The target was pyridoxal kinase from Pasteurellaceae: MKNVLSIQSHVVYGFAGNKSATFPMQLLGVDVWALNTVQFSNHTQYGKWTGMVIPQEQIREIVTGLDNIEKLQECDALLSGYLGSPEQVDQILYTLEQIKNTTQMQFIYAIL

The starting antibody Fv, with its heavy chain (HC) and light chain (LC) each numbered sequentially, was: VH: QVQLQQSGTELKKPGASVKISCKATGYTITDDRMEWIKQRPGHGLEWIGEIFLLLGYINYNENFKGKATFTANTSSNTVYMQLSSLTSEDSAVYYCARFSSTKGADYWGQGTLVTVSA VL: DIVMTQSQKFMSTSVGDRVSVTCKASQNVYKYVAWYQEKPGQSPKTLIYSASTRFSGVPDRFTGSASGTDFTLTITNVQSEDLAEYFCQQYYSSPYTFGGGTKLEIK

This is the structural model for those sequences.
């Protein structure tokens, strides 16, 4: 397992989602393709935050972009963060289908 | 060739339950999503929900939570939908269809007529 | 829930004509719209997916188009076998809702 597409949140301050996951995996020799679902100032447990949620179609277009440069087929695993809404699940389902259409072997990891 | 074969017509009394089968050939049911659709006479099509066994994922339309339950038998490559506490409003044709985020429903079952009458 | 509205419940046309079936989404669904044909006594079959892509084996006289949240299925050179009910569906966001349907009658 070398290439992991990681679809998770991003925070500027602190550690959550891709900000938390990327460095430990890189230390283990994993190339992490971080796809951020939000750009937030901080994790929402602080009770207040600012930033934006990346629209679902934009997430899908980025996955398509990886396929357009013929790199999606090199994805060994898909990692997702917390799947708290049907919209978040819809994004993962689309991405999984695109990876399955382009590669012979896949591992799927989801944090529920 | 992908084919979805559904179980036959069901005649039921109010308050009973029914279990409709959808057997897939030409692909493995764990690999693709399957959705269920209700069609009442004079009504359009109503999305009941979907199942994706690879992720252990089931999503019911809110209107069908408590009414519909999806299960599967991977050994027979068959998905089931159970409808509980039947009323006359459950009288309809029910379809299974293979589904994807890119192509929608690409293969449909032949439909199962369920009739609920006293 | 995203509402898909087919404002014309019935349409009547003649062999050889051009007819357009319309469907409006209550919010942006991008290209994630399919069109289905249900002939009398048969199960639905897929005509169009991704708003404008014909499904395998569908005649080229069926075309799909989109403008914003407005979606159109156009049938040119209408044939007698096109007698059917036509449904749109959005599959952008669950629940993946259908339009109410448009019955096409051939004179």
């Amino acid at each position: 397992m070398k290439n992991v597409l990681s679809i998770q949140s991003h925070v500027v301050y602190g550690f959550a989602g891709n900000k938390s996951a990327t460095f430990p995996m890189q230390l283990l020799g994993v190339d992490v393709w971080a796809l951020n679902t939000v750009q937030f100032s901080n994790h929402t447990q602080y009770g207040k935050w600012t930033g934006m949620v990346i629209p679902q179609e934009q997430i899908r277009e980025i996955v398509t972009g990886l396929d357009n440069i013929e790199k999606l087929q090199e994805c060994d695993a898909l990692l997702s963060g917390y799947l708290g809404s049907p919209e978040q699940v819809d994004q993962i389902l689309y991405t999984l289908e695109q990876i399955k259409n382009t590669t012979q072997m896949q591992f799927i990891y989801a944090i529920l | 060739q992908v084919q979805l074969q559904q179980s036959g017509t069901e005649l039921k009394k109010p308050g009973a339950s029914v279990k409709i089968s959808c057997k897939a050939t030409g692909y493995t049911i764990t690999d693709d999503r399957m959705e269920w659709i209700k069609q009442r006479p004079g009504h359009g099509l109503e999305w009941i929900g979907e199942i994706f066994l690879l992720l252990g994922y089931i999503n019911y339309n809110e209107n069908f939570k408590g009414k519909a339950t999806f299960t599967a038998n991977t050994s027979s490559n068959t998905v089931y939908m159970q409808l509980s506490s039947l009323t006359s409003e459950d009288s309809a044709v029910y379809y299974c269809a293979r589904f994807s985020s890119t192509k929608g429903a690409d293969y449909w079952g032949q439909g199962t007529l369920v009739t609920v009458s006293a | 829930d995203i509402v898909m509205t087919q404002s014309q419940k019935f349409m009547s046309t003649s062999v050889g004509d051009r007819v357009s079936v319309t469907c409006k989404a209550s919010q942006n669904v991008y290209k994630y719209v399919a069109w289905y044909q249900e002939k009398p006594g048969q199960s639905p079959k897929t005509l169009i997916y991704s708003a404008s892509t014909r499904f395998s084996g569908v005649p080229d006289r069926f075309t799909g188009s989109a403008s914003g949240t407005d979606f159109t299925l156009t049938i040119t050179n209408v044939q007698s076998e096109d007698l059917a009910e036509y449904f749109c569906q959005q599959y952008y966001s669950s629940p993946y809702t259908f339009g109410g349907g448009t019955k096409l009658e051939i004179k």

All structures and outcomes described here were predicted by computation, and none was measured.

The first candidate, HC R33D + LC Y32N, was predicted to reduce affinity greatly compared with the starting design. HC R33, in CDR-H1, had formed a salt bridge with target E97 and rested on L93. LC Y32, in CDR-L1, had hydrogen-bonded to target E57 and lain against R60 and Y94. The candidate could not be placed reliably on the target. Charge repulsion and the missing aromatic ring were both plausible causes, and the starting design remained the incumbent.

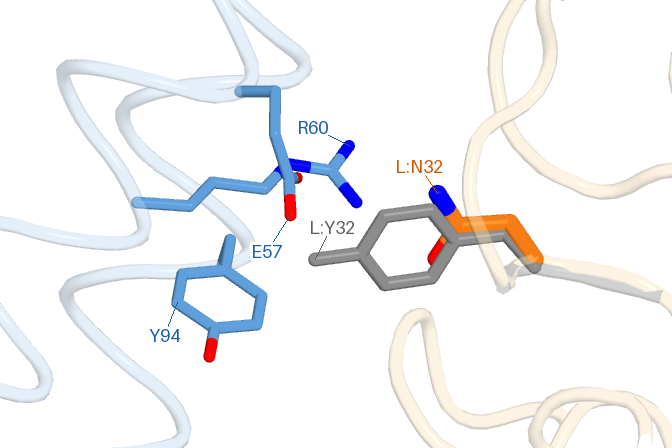
LC Y32N is overlaid on the earlier pose near target E57, R60 and Y94, with the old side chain gray, the new one orange and target residues blue. These views use one predicted model apiece and draw its polar contacts as dashes; a bond that most other predictions lack is treated as absent in the text.

HC S100Y was tried next, and modelled binding rose. In CDR-H3, the serine had only grazed target E97, whereas tyrosine packed against it. Nearby, HC R33 gained a salt bridge and HC S101 a hydrogen bond to target D90, while HC T102 gained a hydrogen bond to target E97. LC Y92 lost its hold on target R60. The larger side chain probably helped seat the loop against the target's helix, and this candidate became the incumbent.

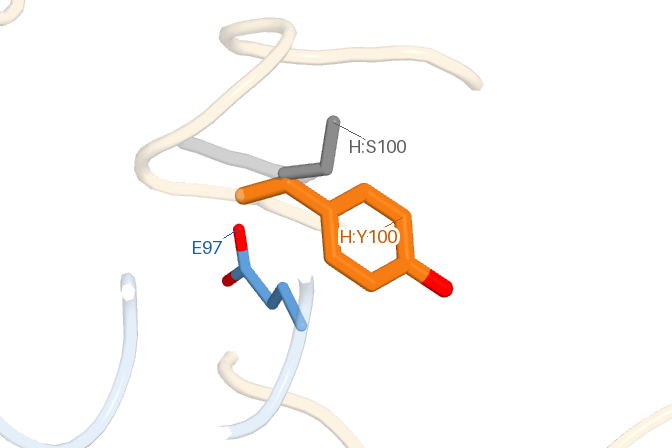
HC S100Y is shown beside target E97.

HC G56D + HC Y100S destabilized the predicted complex. HC position 56, in CDR-H2, made no lasting target contact as either glycine or aspartate. Restoring serine at HC position 100 gave up the ring's packing on target E97, and the hydrogen bond from HC S101 to target D90 disappeared as well. The reversion was the likelier cause, although the added negative charge may have contributed.

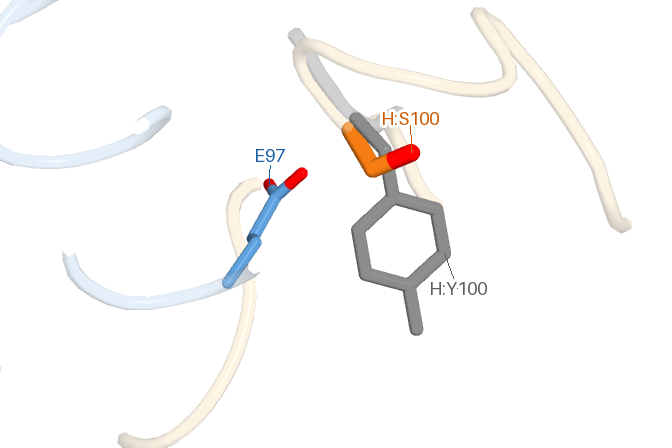
HC Y100S is shown beside target E97.

In this binder, HC N59T + HC T102S reduced predicted binding. HC N59, in CDR-H2, had leaned on target P86, a contact that threonine did not maintain. Serine at HC position 102, in CDR-H3, preserved the hydrogen bonds to target E97 but, lacking threonine's methyl group, no longer packed against Y94 or E97. HC R33 and HC S101 also lost their bonds to target D90. Either mutation could have loosened the fit.

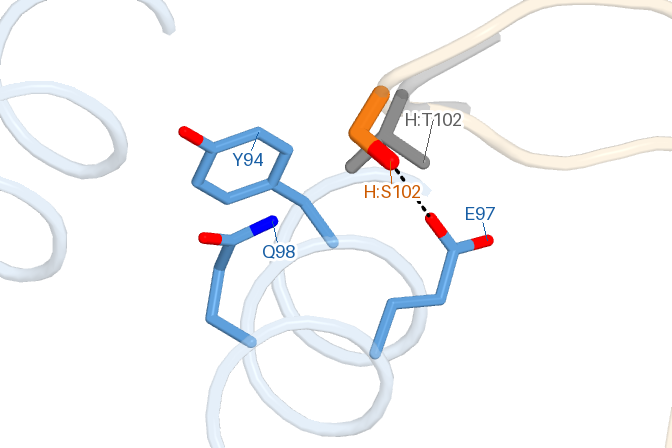
HC T102S is shown with target Y94, E97 and Q98.

LC Y30G, compared with the incumbent, was predicted to reduce affinity. This CDR-L1 tyrosine had lain against target E57, which glycine scarcely reached. Neighboring LC Y32 also lost its hydrogen bond and packing to target E57, although LC Y92 gained contact there. The ring at LC position 30 therefore seemed both to cover the glutamate and to support its neighbor.

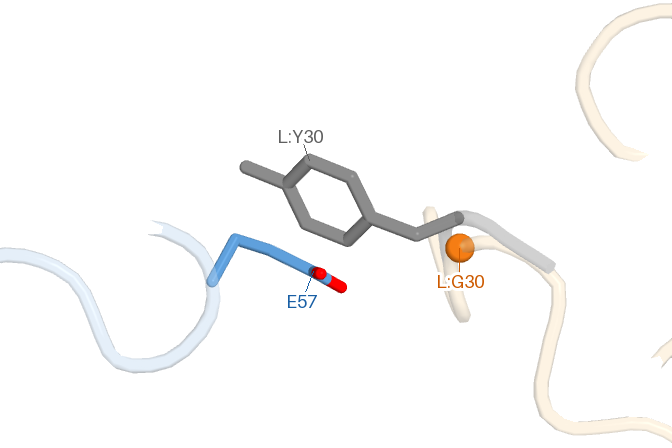
LC Y30G is shown beside target E57.

When LC A51T + LC Y96R was tried, modelled binding rose. In CDR-L3, arginine replaced the tyrosine's hydrogen bond to target D90 with a salt bridge, and LC Y92 gained a backbone hydrogen bond to target Q56. LC position 51, in CDR-L2, had no stable target contact before or after. Pairing a positive charge with the aspartate was the most plausible explanation, though the mutations were not tested separately. Both were carried forward.

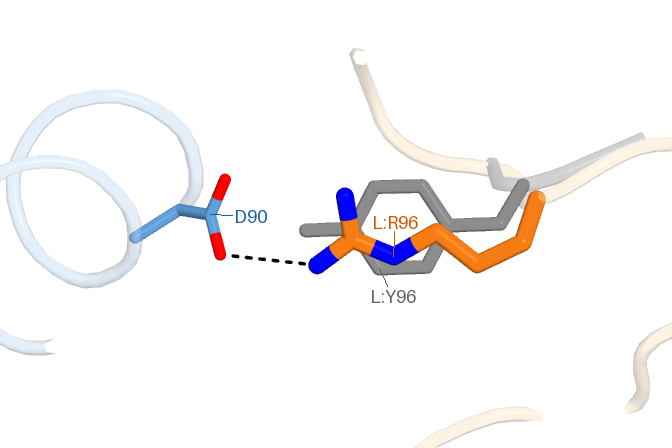
LC Y96R is shown beside target D90.

HC L55N + LC Y30L strongly destabilized the predicted complex. HC L55, in CDR-H2, had rested on target Y109, and LC Y30 on target E57. No dependable binding arrangement emerged, so the new contacts could not be read. Asparagine put a polar amide at a hydrophobic contact, while leucine removed an aromatic ring, and either change might have been costly.

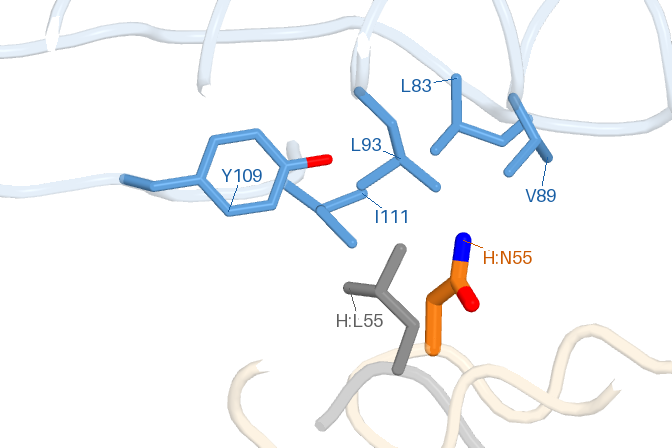
HC L55N is shown with target L83, V89, L93, Y109 and I111.

In this binder, HC S101G sharply reduced predicted binding. The CDR-H3 serine had hydrogen-bonded to target D90 and packed against Y94, but glycine retained only the backbone hydrogen bond to E97. HC T102 also lost its packing on target E97, and LC Y32 its hydrogen bond to target Y94. Removing the side chain probably left a gap and made the loop more flexible.

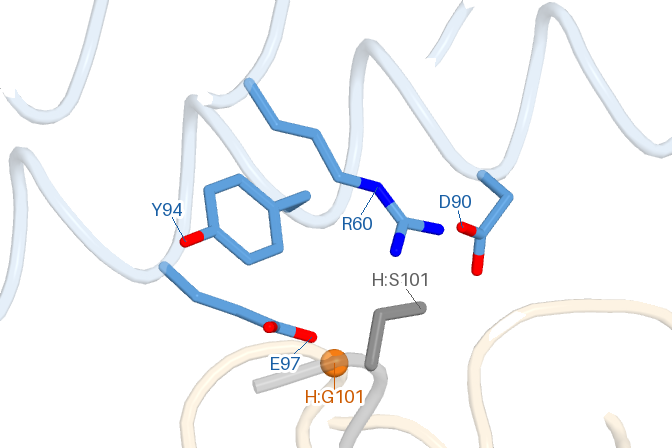
HC S101G is shown with target R60, D90, Y94 and E97.

HC L54P + HC S101A, compared with the incumbent, was predicted to enhance affinity. Alanine gave up the hydrogen bond to target D90 but kept the packing on Y94 and the backbone bond to E97. Set beside the glycine result, this suggested that a small side chain mattered more than the hydroxyl. HC position 54 made no persistent target contact in either form, although proline may have stiffened CDR-H2. The contacts alone did not explain the gain, and the pair entered the incumbent together.

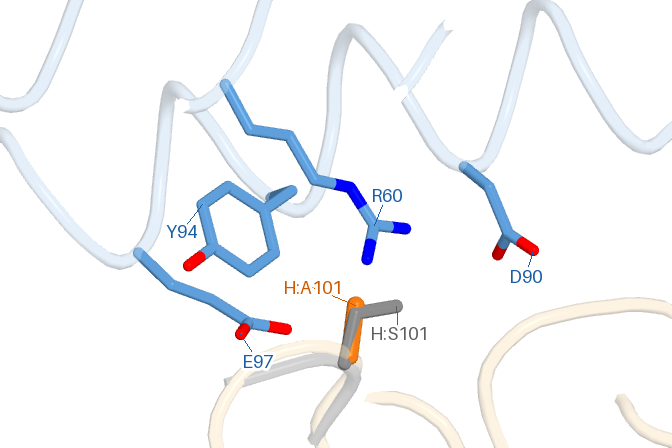
HC S101A is shown with target R60, D90, Y94 and E97.

HC Y57P + LC Y92F was tried, and modelled binding dropped steeply. HC Y57, in CDR-H2, had covered target P86 and V89, while LC Y92, in CDR-L3, had made a backbone hydrogen bond to target Q56. The candidate's position on the target was uncertain. Phenylalanine can in principle preserve a backbone bond, so suspicion fell more on proline, which removes the aromatic surface and constrains the backbone.

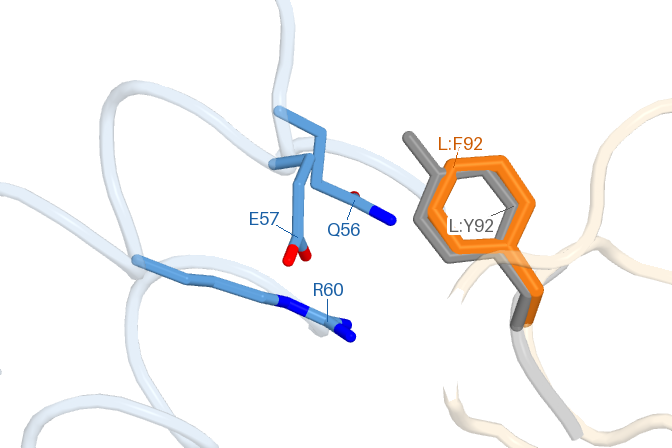
LC Y92F is overlaid on the earlier pose near target Q56, E57 and R60.

LC Y30R destabilized the predicted complex. Arginine still lay against target E57 but formed no salt bridge with it. Elsewhere, HC L55 lost contact with target Y109, and LC Y92 lost its backbone bond to target Q56. A nearby opposite charge thus did not guarantee an ion pair. As with glycine, the result suggested that tyrosine's flat ring suited this position better.

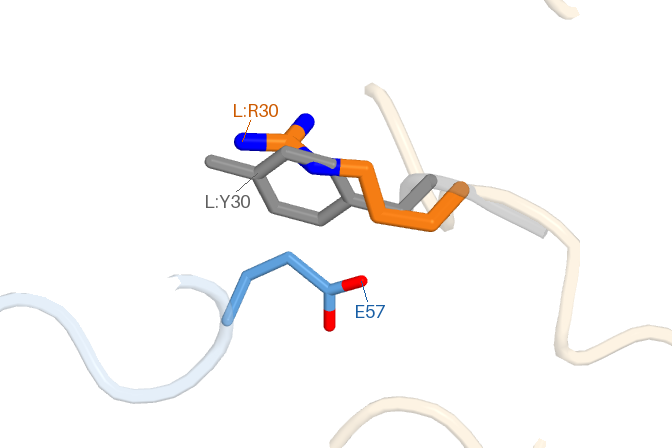
LC Y30R is shown beside target E57.

In this binder, HC N59M + HC T102V greatly reduced predicted binding. Methionine maintained the contact with target P86. Valine, similar to threonine in shape but without a hydroxyl, packed against target Y94, E97 and Q98 while losing the side-chain and backbone hydrogen bonds to E97. LC Y32 also let go of target E57, and HC L55 of target Y109. The missing hydroxyl was a likely cause, though an effect of methionine could not be excluded.

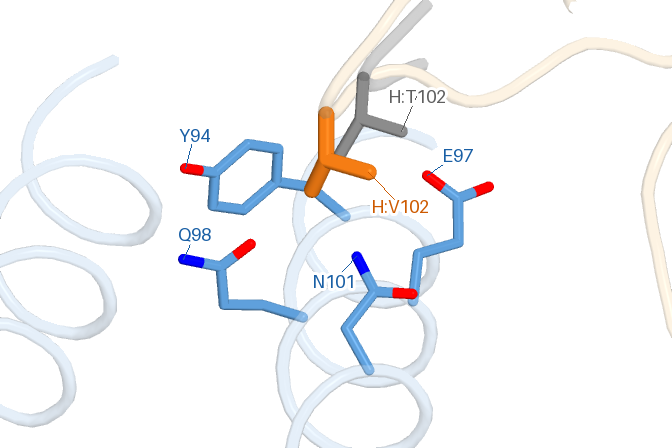
HC T102V is shown with target Y94, E97, Q98 and N101.

HC N59F + HC T102I was predicted to leave affinity far below that of the incumbent. The original residues had contacted target P86 and target Y94 and E97, respectively, and no trustworthy pose was found for the candidate. Isoleucine could not supply threonine's side-chain hydrogen bond, and phenylalanine may have crowded target P86. Their separate effects remained unknown.

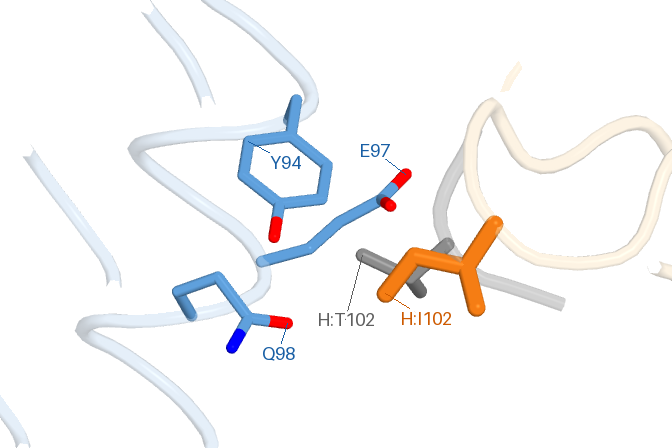
HC T102I is shown with target Y94, E97 and Q98.

When HC A101Y was tried, modelled binding fell sharply. Tyrosine kept alanine's contacts with target Y94 and E97 and added packing and a hydrogen bond to D90. However, HC T102 lost a hydrogen bond to target E97, HC L55 its contact with target Y109, and LC Y92 its backbone bond to target Q56. The bulky ring apparently made its own contacts at the expense of the surrounding fit.

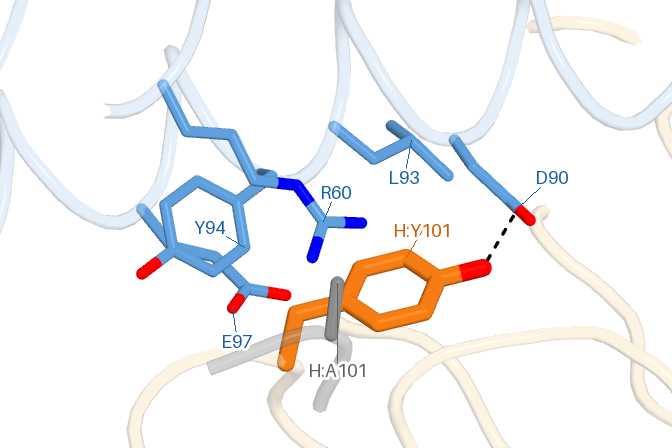
HC A101Y is shown with target R60, D90, L93, Y94 and E97.

HC R33Y + HC Y100T destabilized the computed complex. Tyrosine at HC position 33 packed against target V89 and L93 and hydrogen-bonded to D90, but arginine's salt bridges to D90 and E97 were gone. Threonine at HC position 100 hardly reached target E97, which now lay close to the like-charged HC D32. Poorer charge pairing and reduced packing on the glutamate may both have contributed.

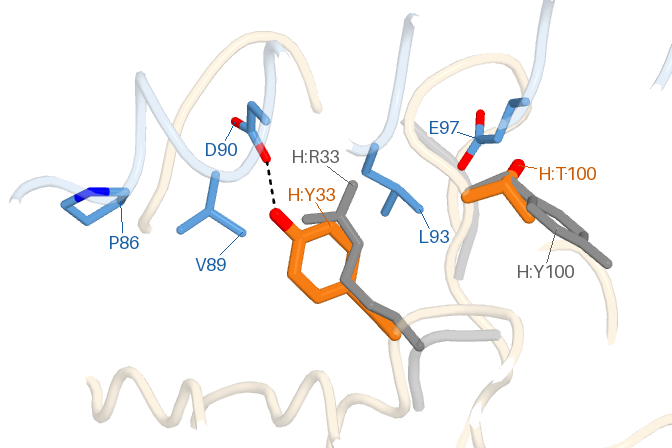
HC R33Y + HC Y100T is shown with target P86, V89, D90, L93 and E97.

In this binder, HC L55H severely reduced predicted binding. Leucine had nestled against Y109 and I111 on a target strand, whereas the histidine candidate could not be positioned with confidence. A more polar, rigid ring probably fitted this hydrophobic patch poorly, a reading consistent with the earlier candidate carrying asparagine here.

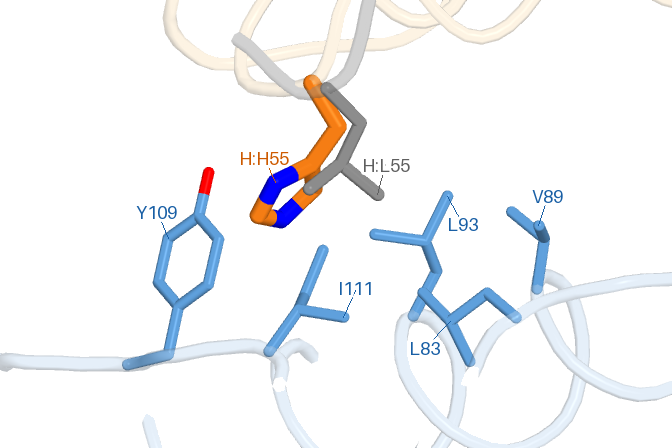
HC L55H is overlaid on the earlier pose near target L83, V89, L93, Y109 and I111.

HC R33N + HC Y57W, compared with the incumbent, was predicted to reduce affinity greatly. Asparagine lost the salt bridges to target D90 and E97 and only brushed L93. Tryptophan contacted target L83, V89 and I92, where tyrosine had covered P86 and V89. The binder shifted on the target, and LC Y32 lost its hydrogen bond to target R60. Either the missing charge or the larger ring could have driven the movement.

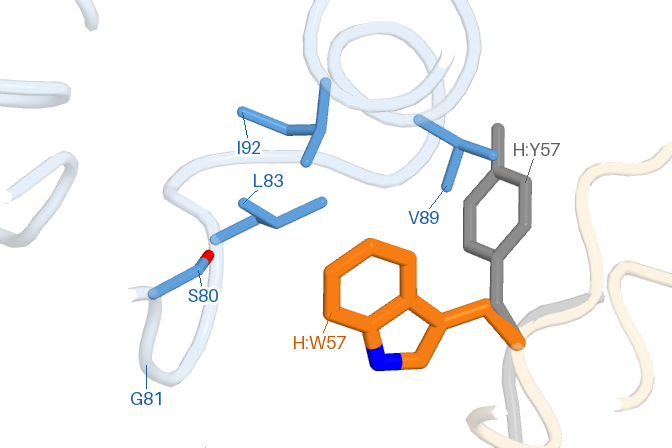
HC Y57W is shown with the old binder overlaid on the new pose, near target S80, G81, L83, V89 and I92.

The best design overall carried HC L54P + HC S100Y + HC S101A + LC A51T + LC Y96R. It was predicted to bind far better than the starting design, and its interface was modelled with confidence.

Its sequence was: VH: QVQLQQSGTELKKPGASVKISCKATGYTITDDRMEWIKQRPGHGLEWIGEIFLPLGYINYNENFKGKATFTANTSSNTVYMQLSSLTSEDSAVYYCARFYATKGADYWGQGTLVTVSA VL: DIVMTQSQKFMSTSVGDRVSVTCKASQNVYKYVAWYQEKPGQSPKTLIYSTSTRFSGVPDRFTGSASGTDFTLTITNVQSEDLAEYFCQQYYSSPRTFGGGTKLEIK

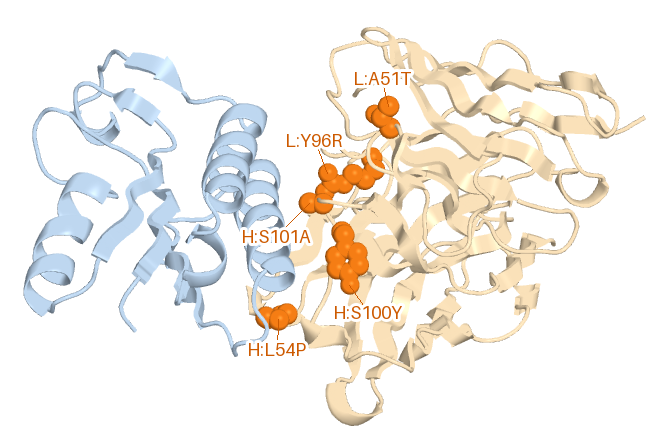
The whole final complex is shown with the target pale blue, the binder pale orange and the side chains that differ from the start as orange spheres.

The predictions favored a binder that met the target's acidic helix with positive charge: HC R33 bridging target D90 and E97, and LC R96 pairing with target D90. In CDR-H3, they favored an aromatic ring at HC position 100 against target E97, a small side chain such as alanine at HC position 101 against target Y94, and threonine at HC position 102 for both packing and hydrogen bonding.

Around this core, the preferred design placed hydrophobic HC F52 on target L93 and HC L55 on target Y109 and I111, with HC Y57 and HC N59 against target P86. LC Y30 and LC Y32 covered target E57, the latter also hydrogen-bonding to target E57, R60 and Y94. Single mutations argued against glycine or a bulky ring at HC position 101, histidine at HC position 55, and glycine or arginine at LC position 30. Paired mutations suggested, less directly, that a binder should also avoid losing the charge of HC R33, the tyrosine at HC position 57, or the hydroxyl or methyl group of HC T102.